Substitutions in a minibinder against a HicB family protein

The target is a HicB family protein from Cyanophyceae.

Target sequence: MKLSIELDTEEDGRFIAAVPEIPGVLVYGFTQQEAIAKAQALALRVLAEQVEHGEATQQLLTLFRLPPELATESIASTST

Starting binder sequence: MSEEERERLLRRLRVLEEQYEHMLEYKDRRFERYRKAGTEEAMEKIRNFLNQMEYVDEKIKKVEKELQ

This is the structural model for those sequences.
Amino acid sequence: MKLSIELDTEEDGRFIAAVPEIPGVLVYGFTQQEAIAKAQALALRVLAEQVEHGEATQQLLTLFRLPPELATESIASTST
Amino acid sequence: MSEEERERLLRRLRVLEEQYEHMLEYKDRRFERYRKAGTEEAMEKIRNFLNQMEYVDEKIKKVEKELQ
Repeated sequence: MKLSIELDTEEDGRFIAAVPEIPGVLVYGFTQQEAIAKAQALALRVLAEQVEHGEATQQLLTLFRLPPELATESIASTST
Repeated sequence: MSEEERERLLRRLRVLEEQYEHMLEYKDRRFERYRKAGTEEAMEKIRNFLNQMEYVDEKIKKVEKELQ
């Protein structure tokens, strides 16, 4: 799973950073770094809520490698 | 409902409301520009964004109902 940062400028001189893969992750900042950091932080909070409430995508859940006893047997036998 | 479950629901609601507030600000700042452009690409962006706002709003309503 790979999330994108899109960056743009508003007419008032602020920057807007977005994570287009996640609805509603659009954040303003006074610098590019501030906007990017805020968008990344919001994206992580949104994803954390999705995991906690059983709404996470399979791609998100597979960011983690489960303990071997919880993994499927066929996959564990063919990879190292 | 337990206090822990209520706290989890309130935390979820705060994140969803933050998403929606950011989307409202973006809509207020950008949609007039897209409407004036009038291209099919601009109108598709408006439709997609409104669909995303409704998706977030539906999640807010669901959490609010669970908190009742």

All structures and binding outcomes described here are computational predictions rather than experimental measurements.

(1) The sequence containing M23L is predicted to bind about as tightly as the starting design, which remains the parent sequence. Methionine and leucine at this helix 1 position both rest against target G24, suggesting that either hydrophobic side chain serves. Elsewhere, binder R30 and Q52 gain hydrogen bonds to the target backbone, while binder H22 loses its own.

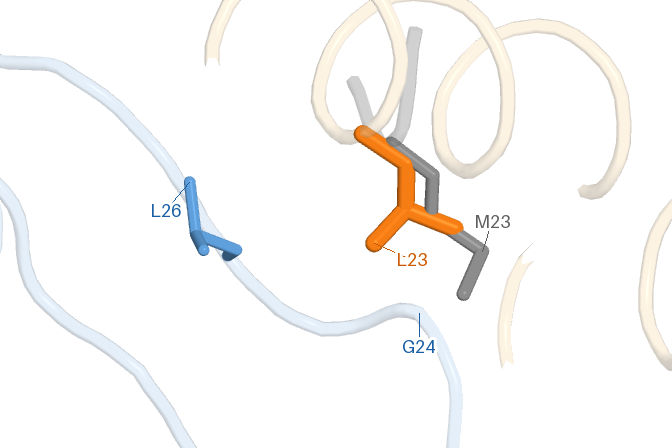
M23L beside target G24 and L26, with the old side chain in gray, the new one in orange and target residues in blue. Each close-up shows one of several predicted models, with close polar atoms joined by dashes; a bond that most other predictions lack is treated as absent in the text.

(2) With R11F, affinity is expected to decrease. In helix 1, R11 forms salt bridges with target E49 and E52, whereas phenylalanine only lies against E49. This acidic face of the target helix appears to favor a positive charge, and R11 is retained.

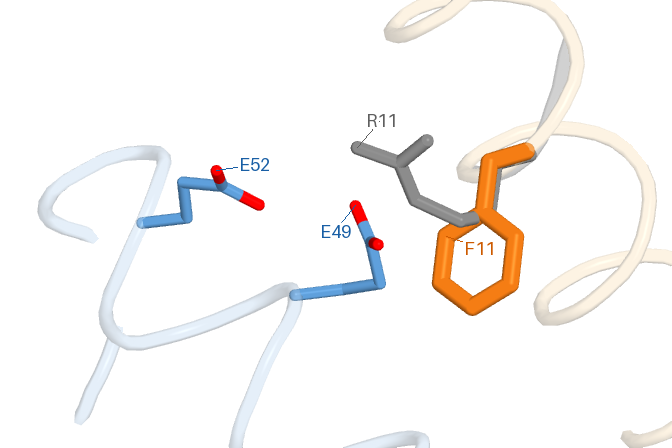
R11F with target E49 and E52.

(3) The Q52R variant's predicted affinity stays level with that of the parent sequence. Arginine in helix 2 preserves the contact with target P23 and adds a hydrogen bond to the backbone of target P20, while binder R33 loses its salt bridge to target E10. These changes may offset each other, and the substitution is not kept.

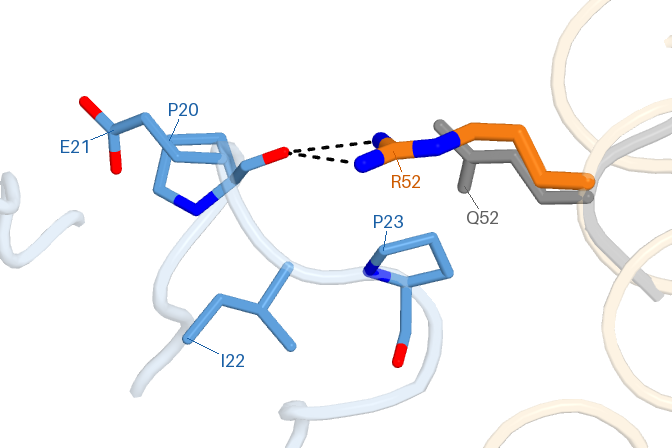
Q52R with target P20, E21, I22 and P23.

(4) The sequence containing H22Y is predicted to bind more tightly. Histidine in helix 1 hydrogen-bonds to the backbone of target L26 and touches target V27; tyrosine gives up that bond but lies against both residues. The larger ring may cover this hydrophobic strand better, and binder Q19 and Q52 also gain hydrogen bonds to the backbone of target G24. H22Y is carried forward.

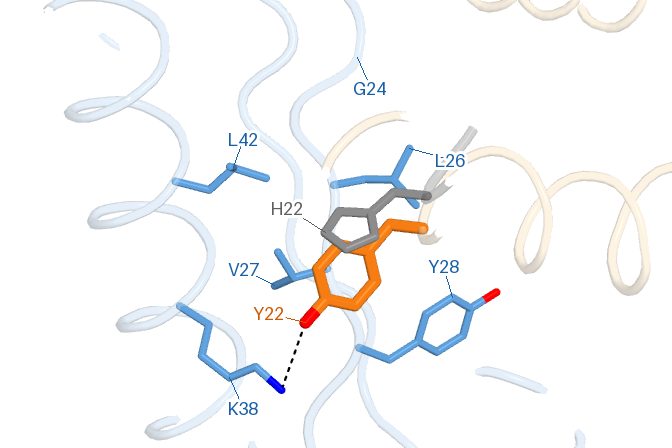
H22Y with target residues including L26, V27 and Y28.

(5) With R8M, affinity is expected to increase. Arginine near the start of helix 1 only grazes target E52, whereas methionine settles against it, and binder R33 regains its salt bridge to target E10. A hydrophobic side chain may be more useful here than a charge that makes no salt bridge. R8M joins the parent sequence.

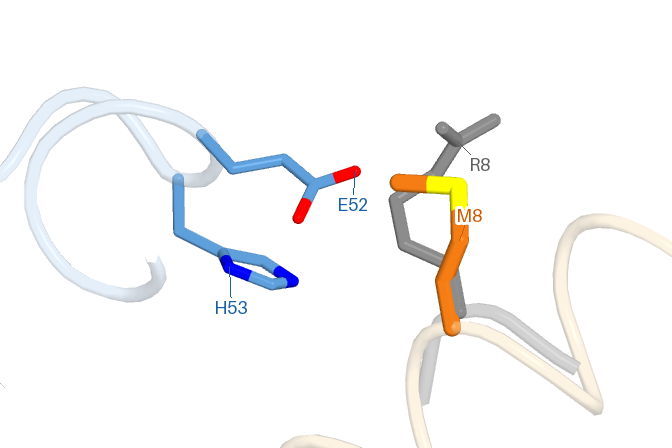
R8M with target E52 and H53.

(6) The R12Y/E66A variant's predicted affinity rises above that of the parent sequence. In helix 1, Y12 keeps arginine's contacts with target E49 and H53, and replaces the salt bridge to target E55 with packing and a hydrogen bond. The backbone of binder M8 also gains a hydrogen bond to H53. Position 66 in helix 2 has no stable target contact before or after, making Y12 the likelier contributor, although neither substitution is tested alone. Both are carried forward.

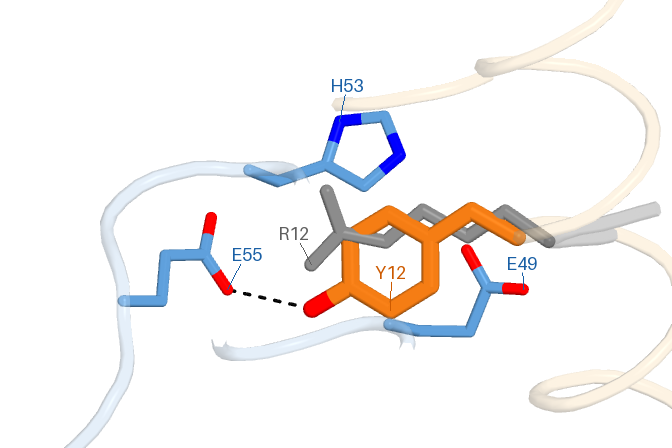
R12Y with target E49, H53 and E55.

(7) The sequence containing M8L is predicted to bind with essentially unchanged tightness. Leucine retains the backbone hydrogen bond to target H53 but loses methionine's packing against it, so that packing seems dispensable. The parent sequence keeps M8.

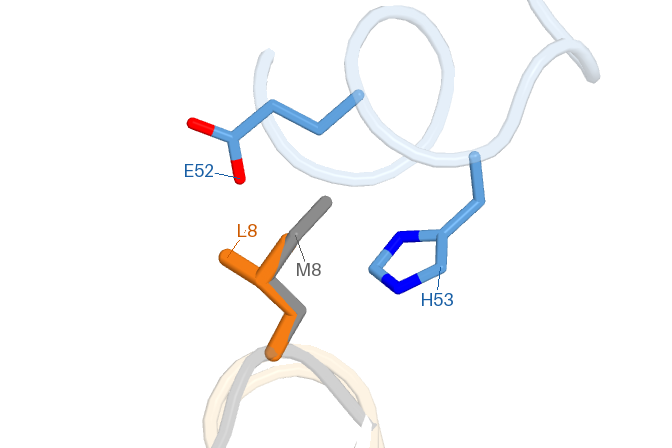
M8L with target E52 and H53.

(8) With E25N, affinity is expected to decrease. Both side chains at this helix 1 position lie against target Y28, but the shorter, neutral asparagine cannot maintain the salt bridge to target R14. Loss of that charge pair is the likely cause, although binder Q19 also loses its packing against target G24. E25 is retained.

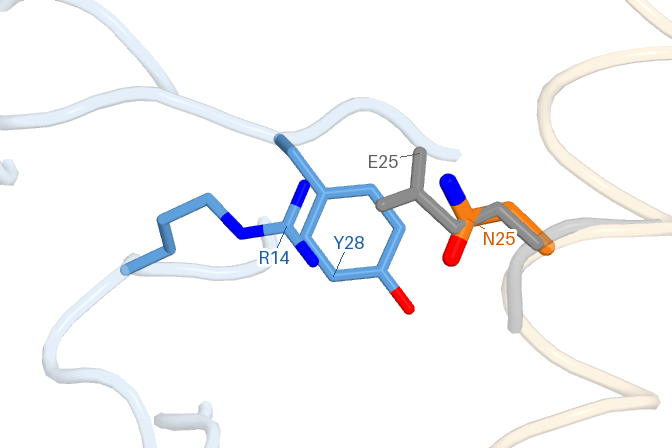
E25N with target R14 and Y28.

(9) The R11M/E25Q variant's predicted affinity sinks far below that of the parent sequence. M11 loses the salt bridges to target E49 and E52 and only brushes E49. Q25 still touches target Y28, but its salt bridge to target R14 is reduced to a hydrogen bond. The effects cannot be separated, though the earlier single substitutions suggest that both charges matter. Neither change is kept.

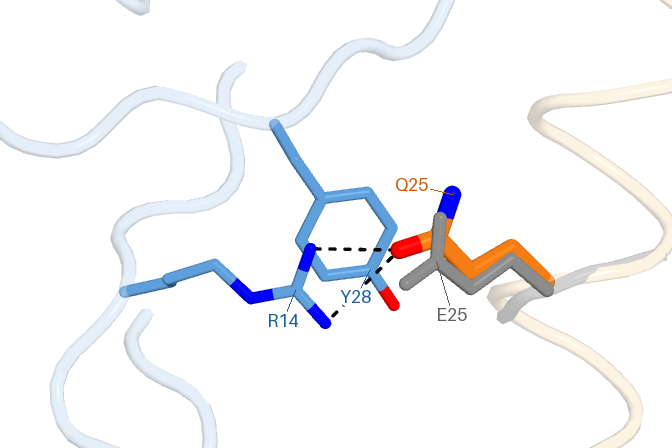
E25Q with target R14 and Y28.

(10) The sequence containing E18Y is predicted to bind about as tightly as the parent sequence. Tyrosine in helix 1 maintains contact with target L42 but forfeits the salt bridge to target R45, while binder Y22 gains a hydrogen bond to target K38. This salt bridge appears replaceable, but E18 stays.

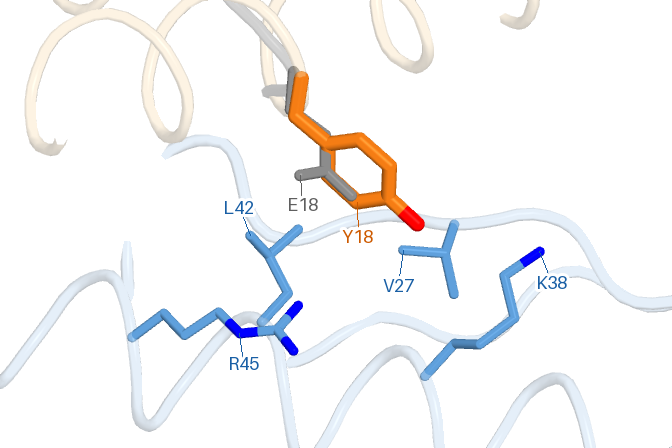
E18Y with target V27, K38, L42 and R45.

(11) With R30H, affinity is expected to decrease. From helix 1, R30 forms salt bridges with target D8 and E10 and hydrogen-bonds to the backbone of target T9. Histidine offers only a hydrogen bond to E10, and binder R33 loses a salt bridge to target E11. A shorter, mostly neutral side chain probably suits this acidic strand less well, and R30 is retained.

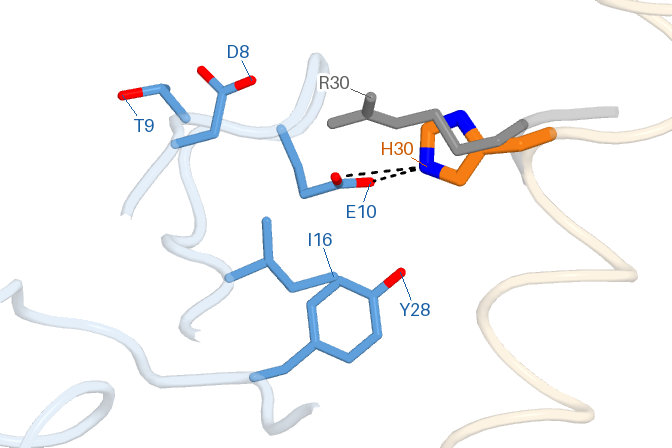
R30H with target residues including D8, T9 and E10.

(12) The R33Q variant's predicted affinity stays level with that of the parent sequence. The salt bridge from this helix 1 position to target E11 gives way to a glancing contact. R33 has gained and lost partners across earlier variants, consistent with a peripheral role. The substitution is not adopted.

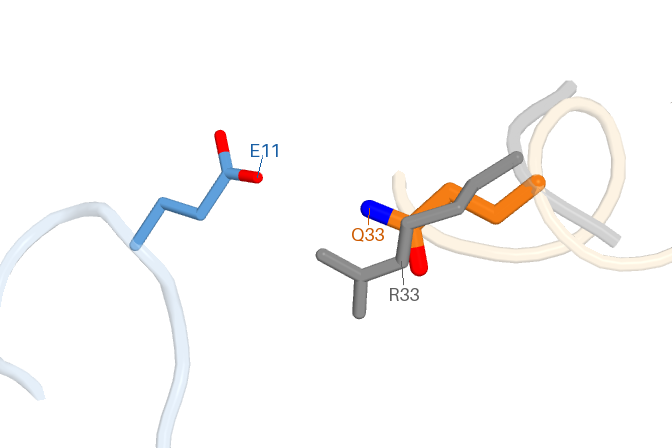
R33Q with target E11.

(13) The sequence containing Y22M and E25D is predicted to bind much more loosely. Y22 lies across target L26, V27 and Y28, whereas methionine only skims this region. D25 keeps the negative charge but loses the salt bridge to target R14 and most contact with Y28, presumably because it is too short. Either loss could dominate, and neither substitution is kept.

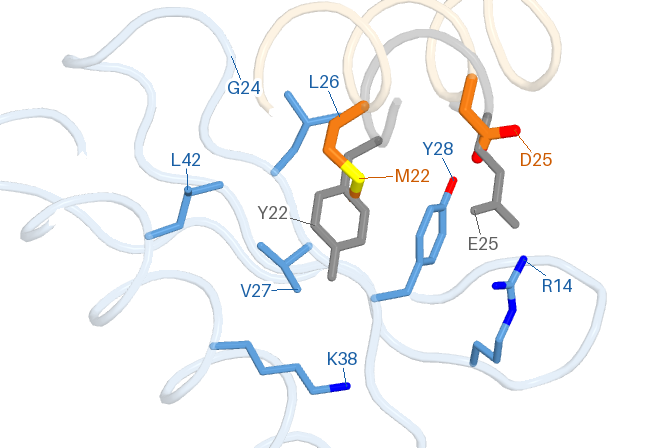
Y22M and E25D with target residues including R14, L26, V27 and Y28.

(14) With F49I, affinity is expected to increase. Phenylalanine in helix 2 rests on target L26, which isoleucine scarcely reaches, so the local contacts do not explain the gain. Binder K45 takes over from binder R30 as the salt-bridge partner of target D8, possibly reflecting a small shift of the helices. F49I is carried forward.

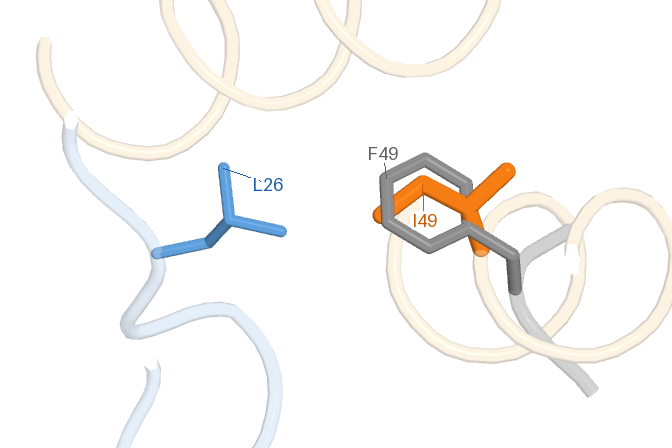
F49I with target L26.

(15) The Q19E variant's predicted affinity sinks below that of the parent sequence. Glutamate in helix 1 still sits against target G24, L42 and V46 but loses the hydrogen bonds to the backbone of target P23 and G24. It lacks glutamine's amide donor and puts a charge beside hydrophobic residues, either of which could account for the decline. Q19 is retained.

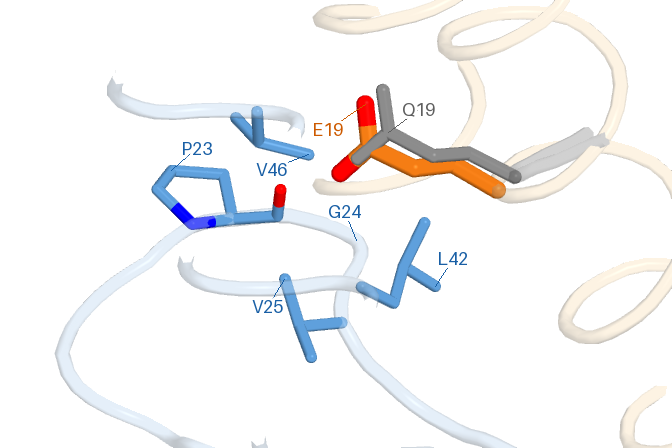
Q19E with target P23, G24, V25, L42 and V46.

(16) The sequence containing M23R is predicted to bind more loosely. The side chain's contact moves from target G24 to target L26, and the salt bridges around target D8 and E10 rearrange. Since leucine is tolerated here, the position probably prefers a nonpolar side chain to a long, charged one. M23 is retained.

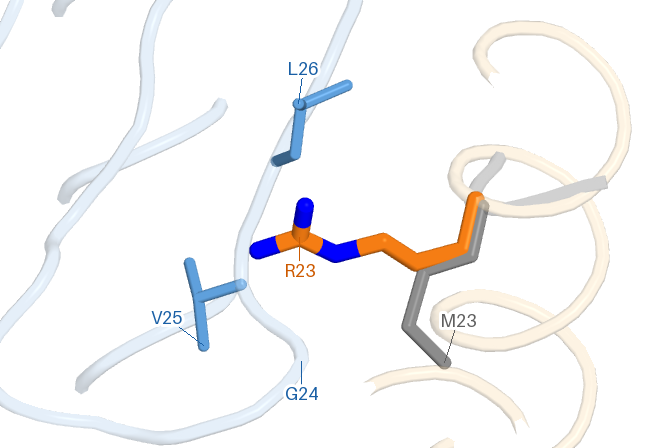
M23R with target G24, V25 and L26.

(17) With R29Y and R30I together, affinity is expected to decrease. In helix 1, Y29 touches target E10 and I16 and hydrogen-bonds to the backbone of target T9, but gives up salt bridges to target E10 and D12. I30 also loses a salt bridge to E10 and makes no lasting target contact. The new contacts apparently fail to compensate for removing both positive charges, and neither substitution is kept.

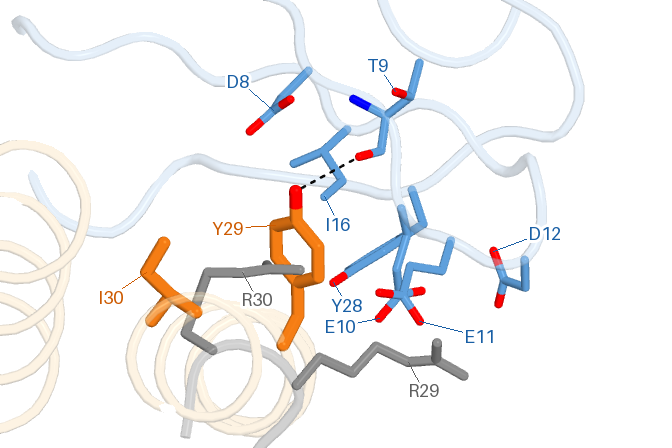
R29Y and R30I with target residues including T9, E10, D12 and I16.

The best design carries R8M, R12Y, H22Y, F49I and E66A. It is predicted to bind far better than the starting design, and its interface is modelled with confidence.

Final binder sequence: MSEEEREMLLRYLRVLEEQYEYMLEYKDRRFERYRKAGTEEAMEKIRNILNQMEYVDEKIKKVEKALQ

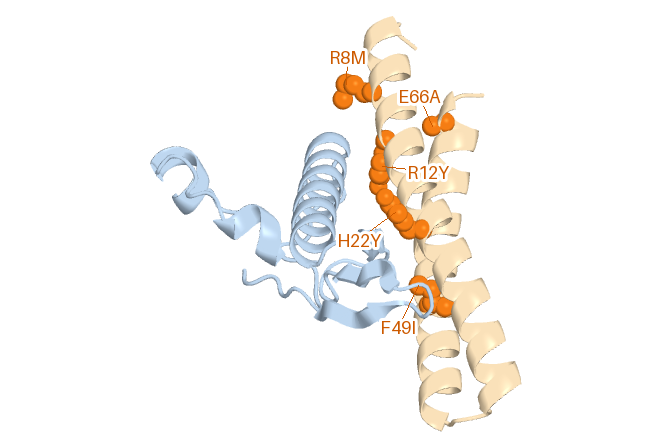
The final complex, with the target in pale blue, the binder in pale orange and side chains that differ from the start as orange spheres.

The predictions favor a binder whose helix 1 presents an uncharged center flanked by charges complementary to the target. At the center, they favor tyrosine at binder position 22 across target L26 to Y28, glutamine at 19 to hydrogen-bond with the backbone of target P23 and G24, and methionine or leucine at 23. Near target H53, they favor a hydrophobic residue at binder position 8 and tyrosine at 12, the latter tested only alongside E66A. In helix 2, isoleucine is preferred to phenylalanine at 49.

The favored charges are binder R11 opposite target E49 and E52, binder E25 opposite target R14, and binder R30 opposite the target's acidic stretch from D8 to D12, probably supported by binder R29. Binder positions 18, 33 and 52 tolerate the substitutions tried. The predictions argue against neutralizing the favored charges or introducing charge at 19 or 23. Less certainly, since these changes occur together, they also disfavor removing the ring at 22 or shortening the acidic side chain at 25.